# A minibinder against a C-type lectin domain from Biomphalaria glabrata

The target, a C-type lectin domain-containing protein from the snail Biomphalaria glabrata: MSCVKEGNRCSSFVFQAKTLSCVIGSTVVSTPSARSVEHTLYWIEQPVACPKRNLTLVTIDSIDSCLWFSYPVLANRSEASRNCTSNGGNLISVRSLNKLVVLRNSTFNTNLWTVGFLWIGLMFDKVNQTYYWDDDGSEINSDWQIEFFKNATILSTNDTCVSYYAIIWNSAFRYFCNMNLNYACEIYV

The starting design, a 67-residue minibinder: MIEIEDLEDNFLSILIYDEDDPDGEVKANIIAEVDEDGELNILAFVGMDLEEAKEYLEEAQEKYLSR

Predicted starting complex, target first:
Amino acid sequence: MSCVKEGNRCSSFVFQAKTLSCVIGSTVVSTPSARSVEHTLYWIEQPVACPKRNLTLVTIDSIDSCLWFSYPVLANRSEASRNCTSNGGNLISVRSLNKLVVLRNSTFNTNLWTVGFLWIGLMFDKVNQTYYWDDDGSEINSDWQIEFFKNATILSTNDTCVSYYAIIWNSAFRYFCNMNLNYACEIYV
Amino acid sequence: MIEIEDLEDNFLSILIYDEDDPDGEVKANIIAEVDEDGELNILAFVGMDLEEAKEYLEEAQEKYLSR
Repeated sequence: MSCVKEGNRCSSFVFQAKTLSCVIGSTVVSTPSARSVEHTLYWIEQPVACPKRNLTLVTIDSIDSCLWFSYPVLANRSEASRNCTSNGGNLISVRSLNKLVVLRNSTFNTNLWTVGFLWIGLMFDKVNQTYYWDDDGSEINSDWQIEFFKNATILSTNDTCVSYYAIIWNSAFRYFCNMNLNYACEIYV
Repeated sequence: MIEIEDLEDNFLSILIYDEDDPDGEVKANIIAEVDEDGELNILAFVGMDLEEAKEYLEEAQEKYLSR
């Protein structure tokens, strides 16, 4: 079937029994279309694929994105952010516990945590005293902020950059912006 | 110059500054835990290699025991 040969970019096909042929569709169909007398619509729920081989596909809340992990490259916060945006993405936005669990599971048994801290796409606005996400500038959800920073009083700085420490405290912290850390970029698909 | 900052439980943050610029940025950082014998063990180090971290840890160990 041509759909199978196109790899992960084919999400539907129509089988024409009269000619024994398939028509390839790239649109994901959530419900079957109406059937004709001579045709049966089949759909293949193709997983969304990342455009590059070193990206990890994740799906959270029906939003697909591709993660790239910087190991062994270390960068300060501004360099890390610029590296992500130059590739069409942002530093990862960890907006929920589900996203955080996926991030940790995707990096289990990797060297991403070698330094212990990970730059994420959250910043502190000293003027407004609020945290905002790099990708769209929105403020962090207040209930999530409580959980995400649950151990922030353990290690705090006066800097605006936010890192995540997954080894012991499983918490975000404001950390020294000039430090070179591993980081994760997120590219929406 | 180093500064030891107590964290919760048995953990420490070791802040490393340039002695020529004591009002400057933190140059490097070590997160350590204190074991049952009072010995510091590295959990994370940033801004230095492992050999440098071990040297600063020895200095921090002496400072910790003198408190």

The site was a largely hydrophobic, loop-rich surface. Binder Leu7, Glu8, Phe11 and Ile31 covered a patch formed by target Phe117, Ile154, Leu155 and Trp169. Binder Leu15, Glu25, Val26 and Asn29 met the target loop carrying Tyr175, Phe176, Asn178 and Met179, while the binder's fourth strand lay against target Tyr165, Ile168, Met179 and Leu181.

All structures here were computed, and every statement about binding rests on a prediction of the interface rather than a measurement. Each mutant was made from, and compared with, the best design so far, called the reference. Mutations always refer to the binder.

## The binder's fourth strand

The way I see it, F45L was a non-event for predicted binding. Binder Phe45 had only grazed target Val115, and the smaller leucine only grazed target Thr114, so there was probably little to lose by removing the ring. Binder Glu25 and Val26 gave up some packing elsewhere, at no evident cost. The starting design remained the reference.

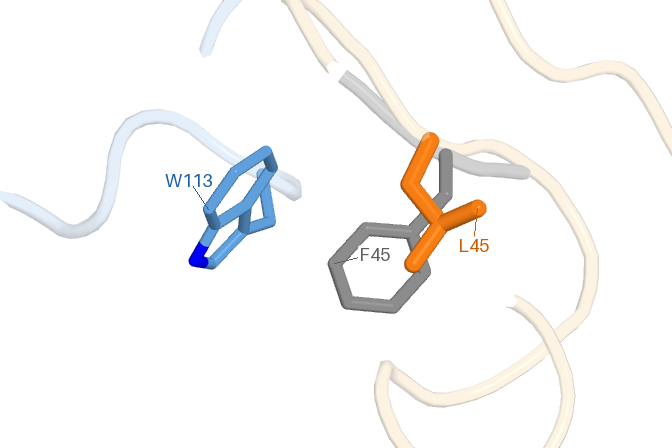
F45L near target Trp113, with the old side chain in gray, the new one in orange and the target in blue. Throughout, dashed lines are the polar contacts of just the one model drawn; some don't hold up in repeat predictions, and the text doesn't count them.

Following L43F, predicted binding was essentially unaltered. Binder Leu43 had packed against target Ile168, and phenylalanine reached Tyr165 and Trp169 as well, while binder Glu25 lost its packing on target Asn178. Touching more residues did not by itself make a better design, and Leu43 stayed.

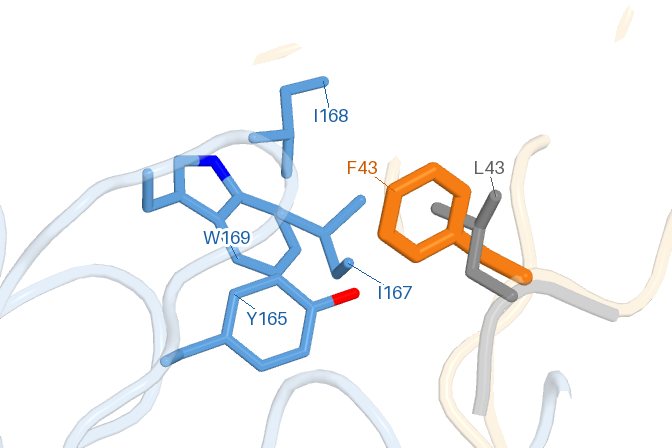
L43F with target Tyr165, Ile167, Ile168 and Trp169.

## The middle strands and a neighbouring loop

A28L was flagged for a drop in predicted affinity. Binder Ala28, in the third strand, had just brushed target Met179. With leucine there, the binder could not be placed reliably on the target, so there were no new contacts to inspect. The larger side chain may have been hard to accommodate, and it was dropped.

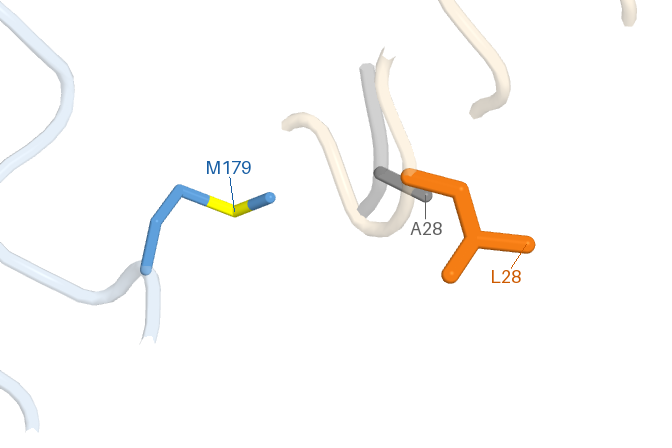
A28L beside target Met179.

S13Y came out as a loss for predicted binding. Binder Ser13, in the second strand, had made no consistent contact with the target, and the tyrosine mutant gave no trustworthy model of the complex. The cause was therefore uncertain, although a large ring might have crowded neighbouring side chains. Ser13 was retained.

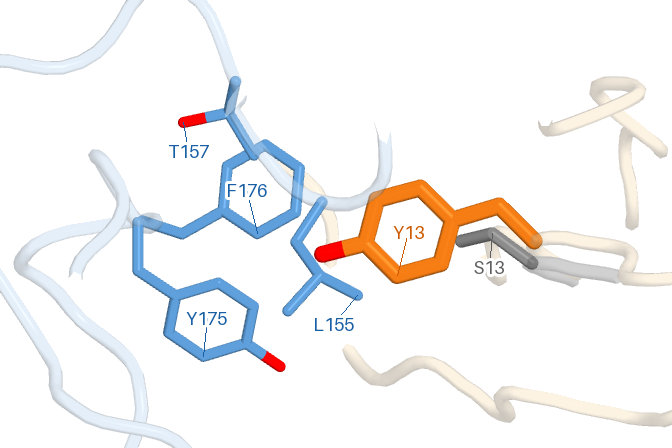
S13Y with target Leu155, Thr157, Tyr175 and Phe176.

Following N29H, predicted binding was greatly enhanced. Binder Asn29, in the third strand, had packed against target Tyr175 and hydrogen-bonded to it. Histidine preserved both interactions and added packing on target Leu155 and Phe176, although binder Leu43 lost its contact with target Ile168. An imidazole ring can hydrogen-bond much as an amide does while offering a broader flat face, which plausibly suited these hydrophobic and aromatic neighbours. This mutant became the reference.

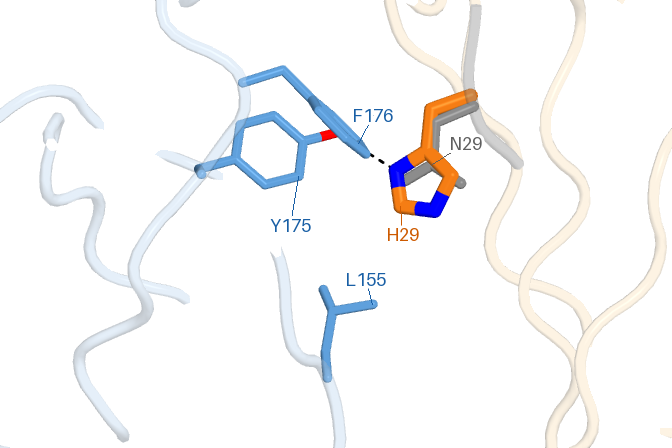
N29H with target Leu155, Tyr175 and Phe176.

For N10G, predicted affinity came back flat. Neither asparagine nor glycine at this binder loop position kept up any contact with the target. Binder Leu43 regained its packing on target Ile168, but the mutant was no better for it and was set aside.

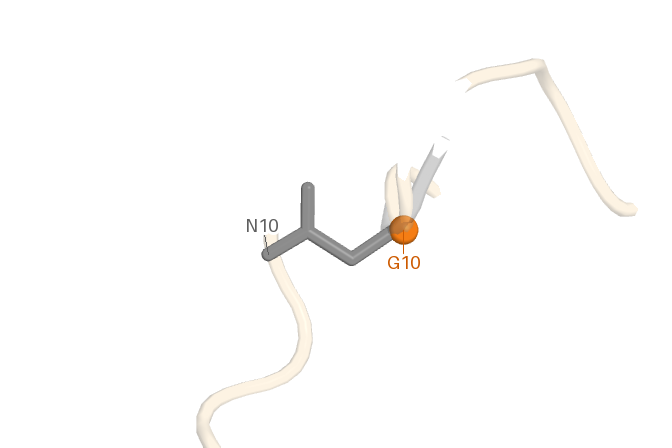
N10G, with no target residue near enough to be drawn.

I read A28F as a loss for predicted binding. Despite its size, phenylalanine only skimmed target Met179, as binder Ala28 had done. Binder Leu7 and Ala44 even gained packing on target Leu155 and Tyr165, respectively, so the contacts did not explain the decline. As with leucine, bulk at this position may have been the trouble. The reference kept Ala28.

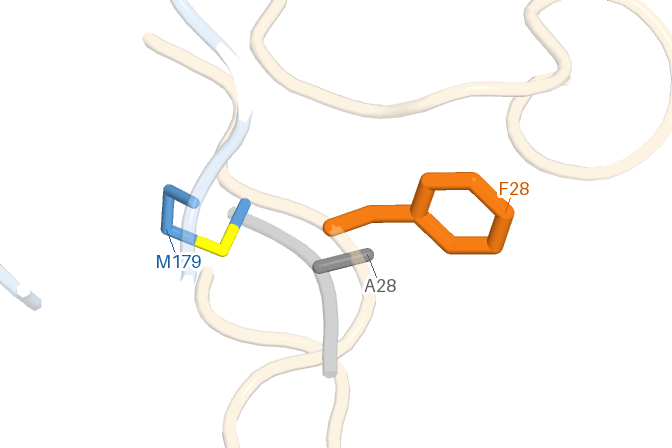
A28F beside target Met179.

## Around target Met179 and Trp169

Following G47N, predicted binding was enhanced. Binder Gly47, in the loop after the fourth strand, had no side chain to offer and made no steady contact. Asparagine packed against target Met179 and Asn180 and hydrogen-bonded to both the backbone and the side chain of Asn180. Binder His29 also picked up packing on Met179. A short amide, able to donate and accept hydrogen bonds, seemed well matched to the polar groups of this target loop. The mutant, carrying N29H and G47N, became the reference.

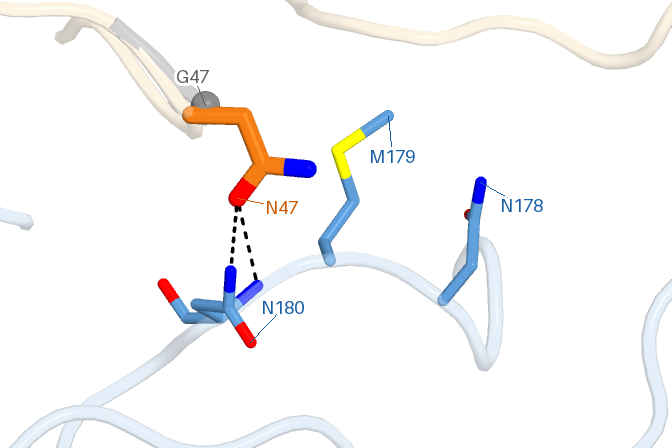
G47N with target Asn178, Met179 and Asn180.

F11M registered no real change in predicted affinity. Binder Phe11, in the second strand, had packed on target Ile168 and Trp169, and methionine did the same, while binder Val46 lost contact with target Leu181. This patch apparently accepted a flexible hydrophobic chain about as well as a ring. With nothing gained, Phe11 stayed.

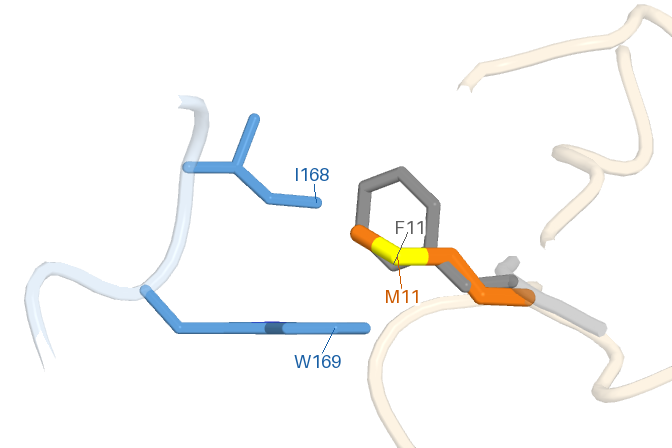
F11M with target Ile168 and Trp169.

To my eye, A28V was a loss for predicted binding. Valine, like binder Ala28, hardly reached target Met179. Meanwhile, binder His29 lost its packing on Met179, and binder Asn47 its packing on target Asn180. Valine usually suits a strand, yet it joined leucine and phenylalanine in doing worse than alanine, which suggested that even modest extra bulk disturbed the fit here. It was not kept.

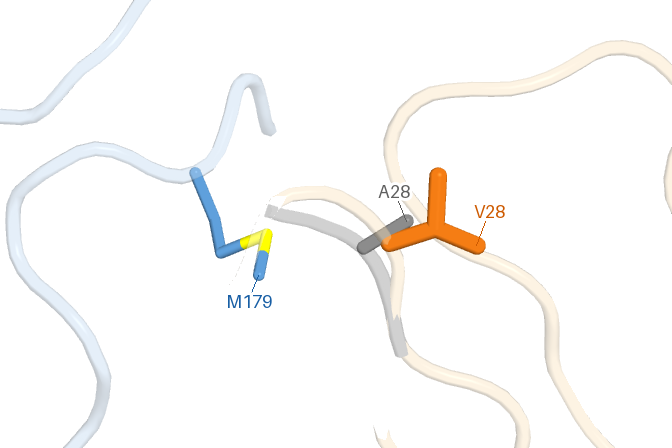
A28V beside target Met179.

Following H29R, predicted binding was sharply reduced. Binder His29 had packed among target Leu155, Tyr175 and Met179 while hydrogen-bonding to Tyr175. The arginine mutant yielded no dependable bound arrangement, so any explanation was an inference. A long, positively charged side chain was probably a poor match for a mostly hydrophobic spot that had accepted the more compact asparagine and histidine. His29 remained.

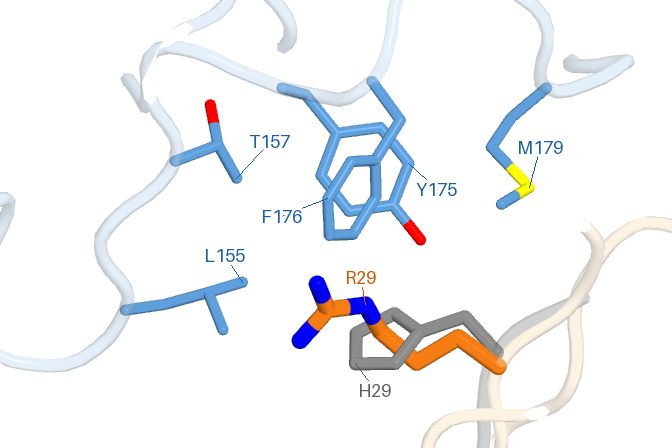
H29R, laid onto the earlier design's pose, with target Leu155, Thr157, Tyr175, Phe176 and Met179.

With N47M, predicted affinity was marked down. Methionine still packed on target Met179 and Asn180, but it lacked the hydrogen bonds that binder Asn47 had made to Asn180. Elsewhere, binder Glu25 lost its hydrogen bond to target Asn178 and His29 its packing on Met179, while binder Phe45 gained packing on target Thr114. Taken with the glycine result, this suggested that the polar amide mattered beyond simply filling space. Asn47 was retained.

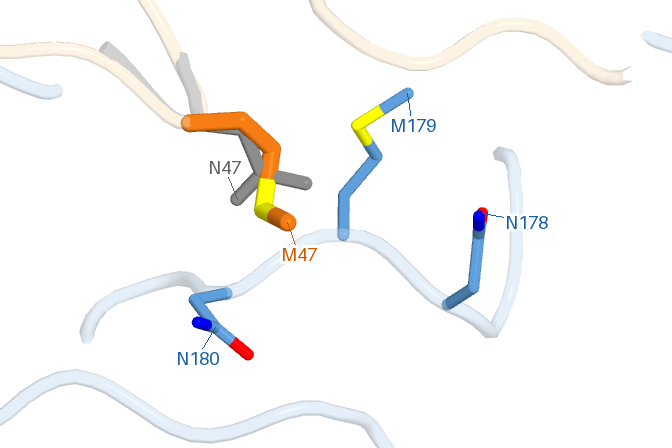
N47M with target Asn178, Met179 and Asn180.

## Binder loops and the edge by target Tyr165

N10G, now tested on the reference containing Asn47, was again a non-event for predicted binding. Neither residue engaged the target in any lasting way, consistent with a position outside the interface. The reference was unchanged.

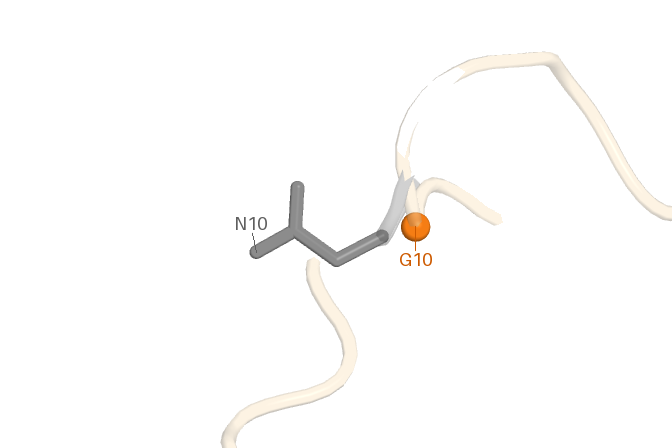
N10G, with no target residue within drawing distance.

Following V26P, predicted binding stayed about the same. Proline reproduced the packing of binder Val26 on target Phe176 and Met179, along with its backbone hydrogen bond to target Asn178. Because proline has no backbone NH, that bond presumably used the carbonyl oxygen. Binder Glu25 also came close to the similarly charged target Asp159, without an apparent net penalty. Val26 stayed.

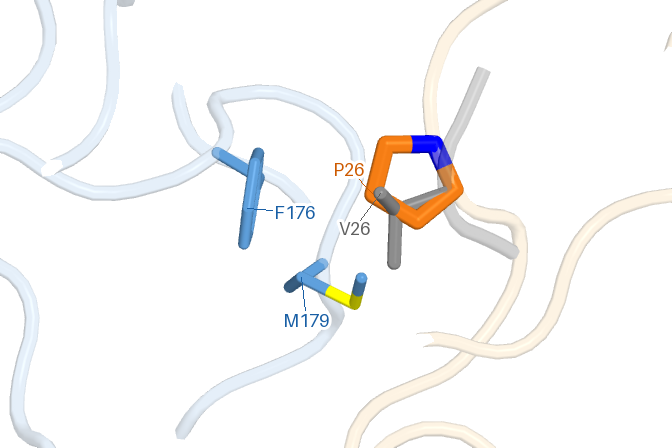
V26P with target Phe176 and Met179.

A44S was flagged for a rise in predicted affinity. In the reference, binder Ala44 on the fourth strand had made only glancing contact with target Val115, Phe117 and Tyr165. Serine packed on Tyr165 and hydrogen-bonded to it and to the backbone of Val115. Its hydroxyl probably satisfied polar groups that a methyl could not, while adding little bulk. Although binder Glu25 lost its hydrogen bond to target Asn178, this mutant became the reference.

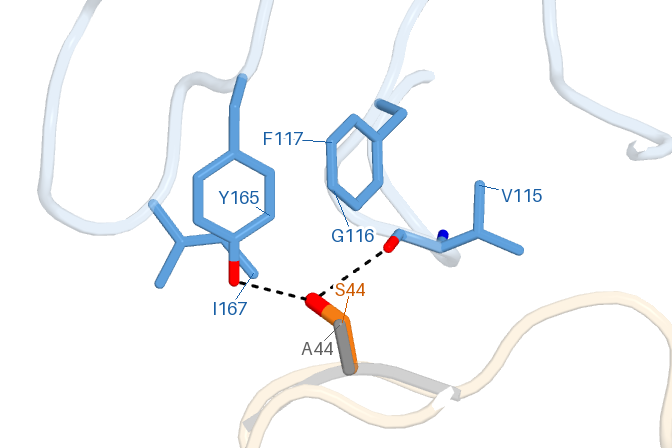
A44S with target Val115, Gly116, Phe117, Tyr165 and Ile167.

## The interface as a whole

The best design carried N29H, G47N and A44S. Its interface was modelled with confidence, and its predicted binding was far better than that of the starting design.

Its sequence: MIEIEDLEDNFLSILIYDEDDPDGEVKAHIIAEVDEDGELNILSFVNMDLEEAKEYLEEAQEKYLSR

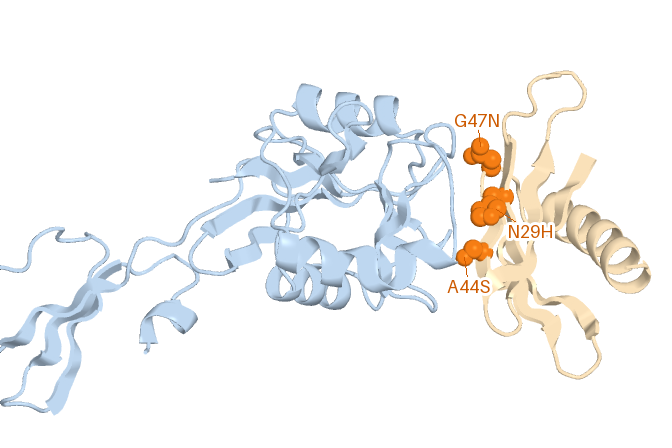
The final complex, with the target in pale blue, the binder in pale orange and the side chains that differ from the start as orange spheres.

The predictions favored hydrophobic cover with well-placed hydrogen bonds. Binder Leu7, Phe11, Ile31 and Leu43 covered target Phe117, Ile154, Ile168 and Trp169, while binder Leu15, Val26 and Val46 covered target Phe176, Met179 and Leu181. Several of these positions were never varied, but methionine at 11, proline at 26 and phenylalanine at 43 were tolerated without benefit, as were the changes at 10 and 45.

The predicted gains came from compact side chains that both packed and hydrogen-bonded: histidine at binder position 29 against target Tyr175, asparagine at 47 against target Asn180, and serine at 44 between target Tyr165 and the Val115 backbone. The models argued against larger hydrophobic replacements for binder Ala28, and against tyrosine at 13, arginine at 29 and methionine in place of the amide at 47.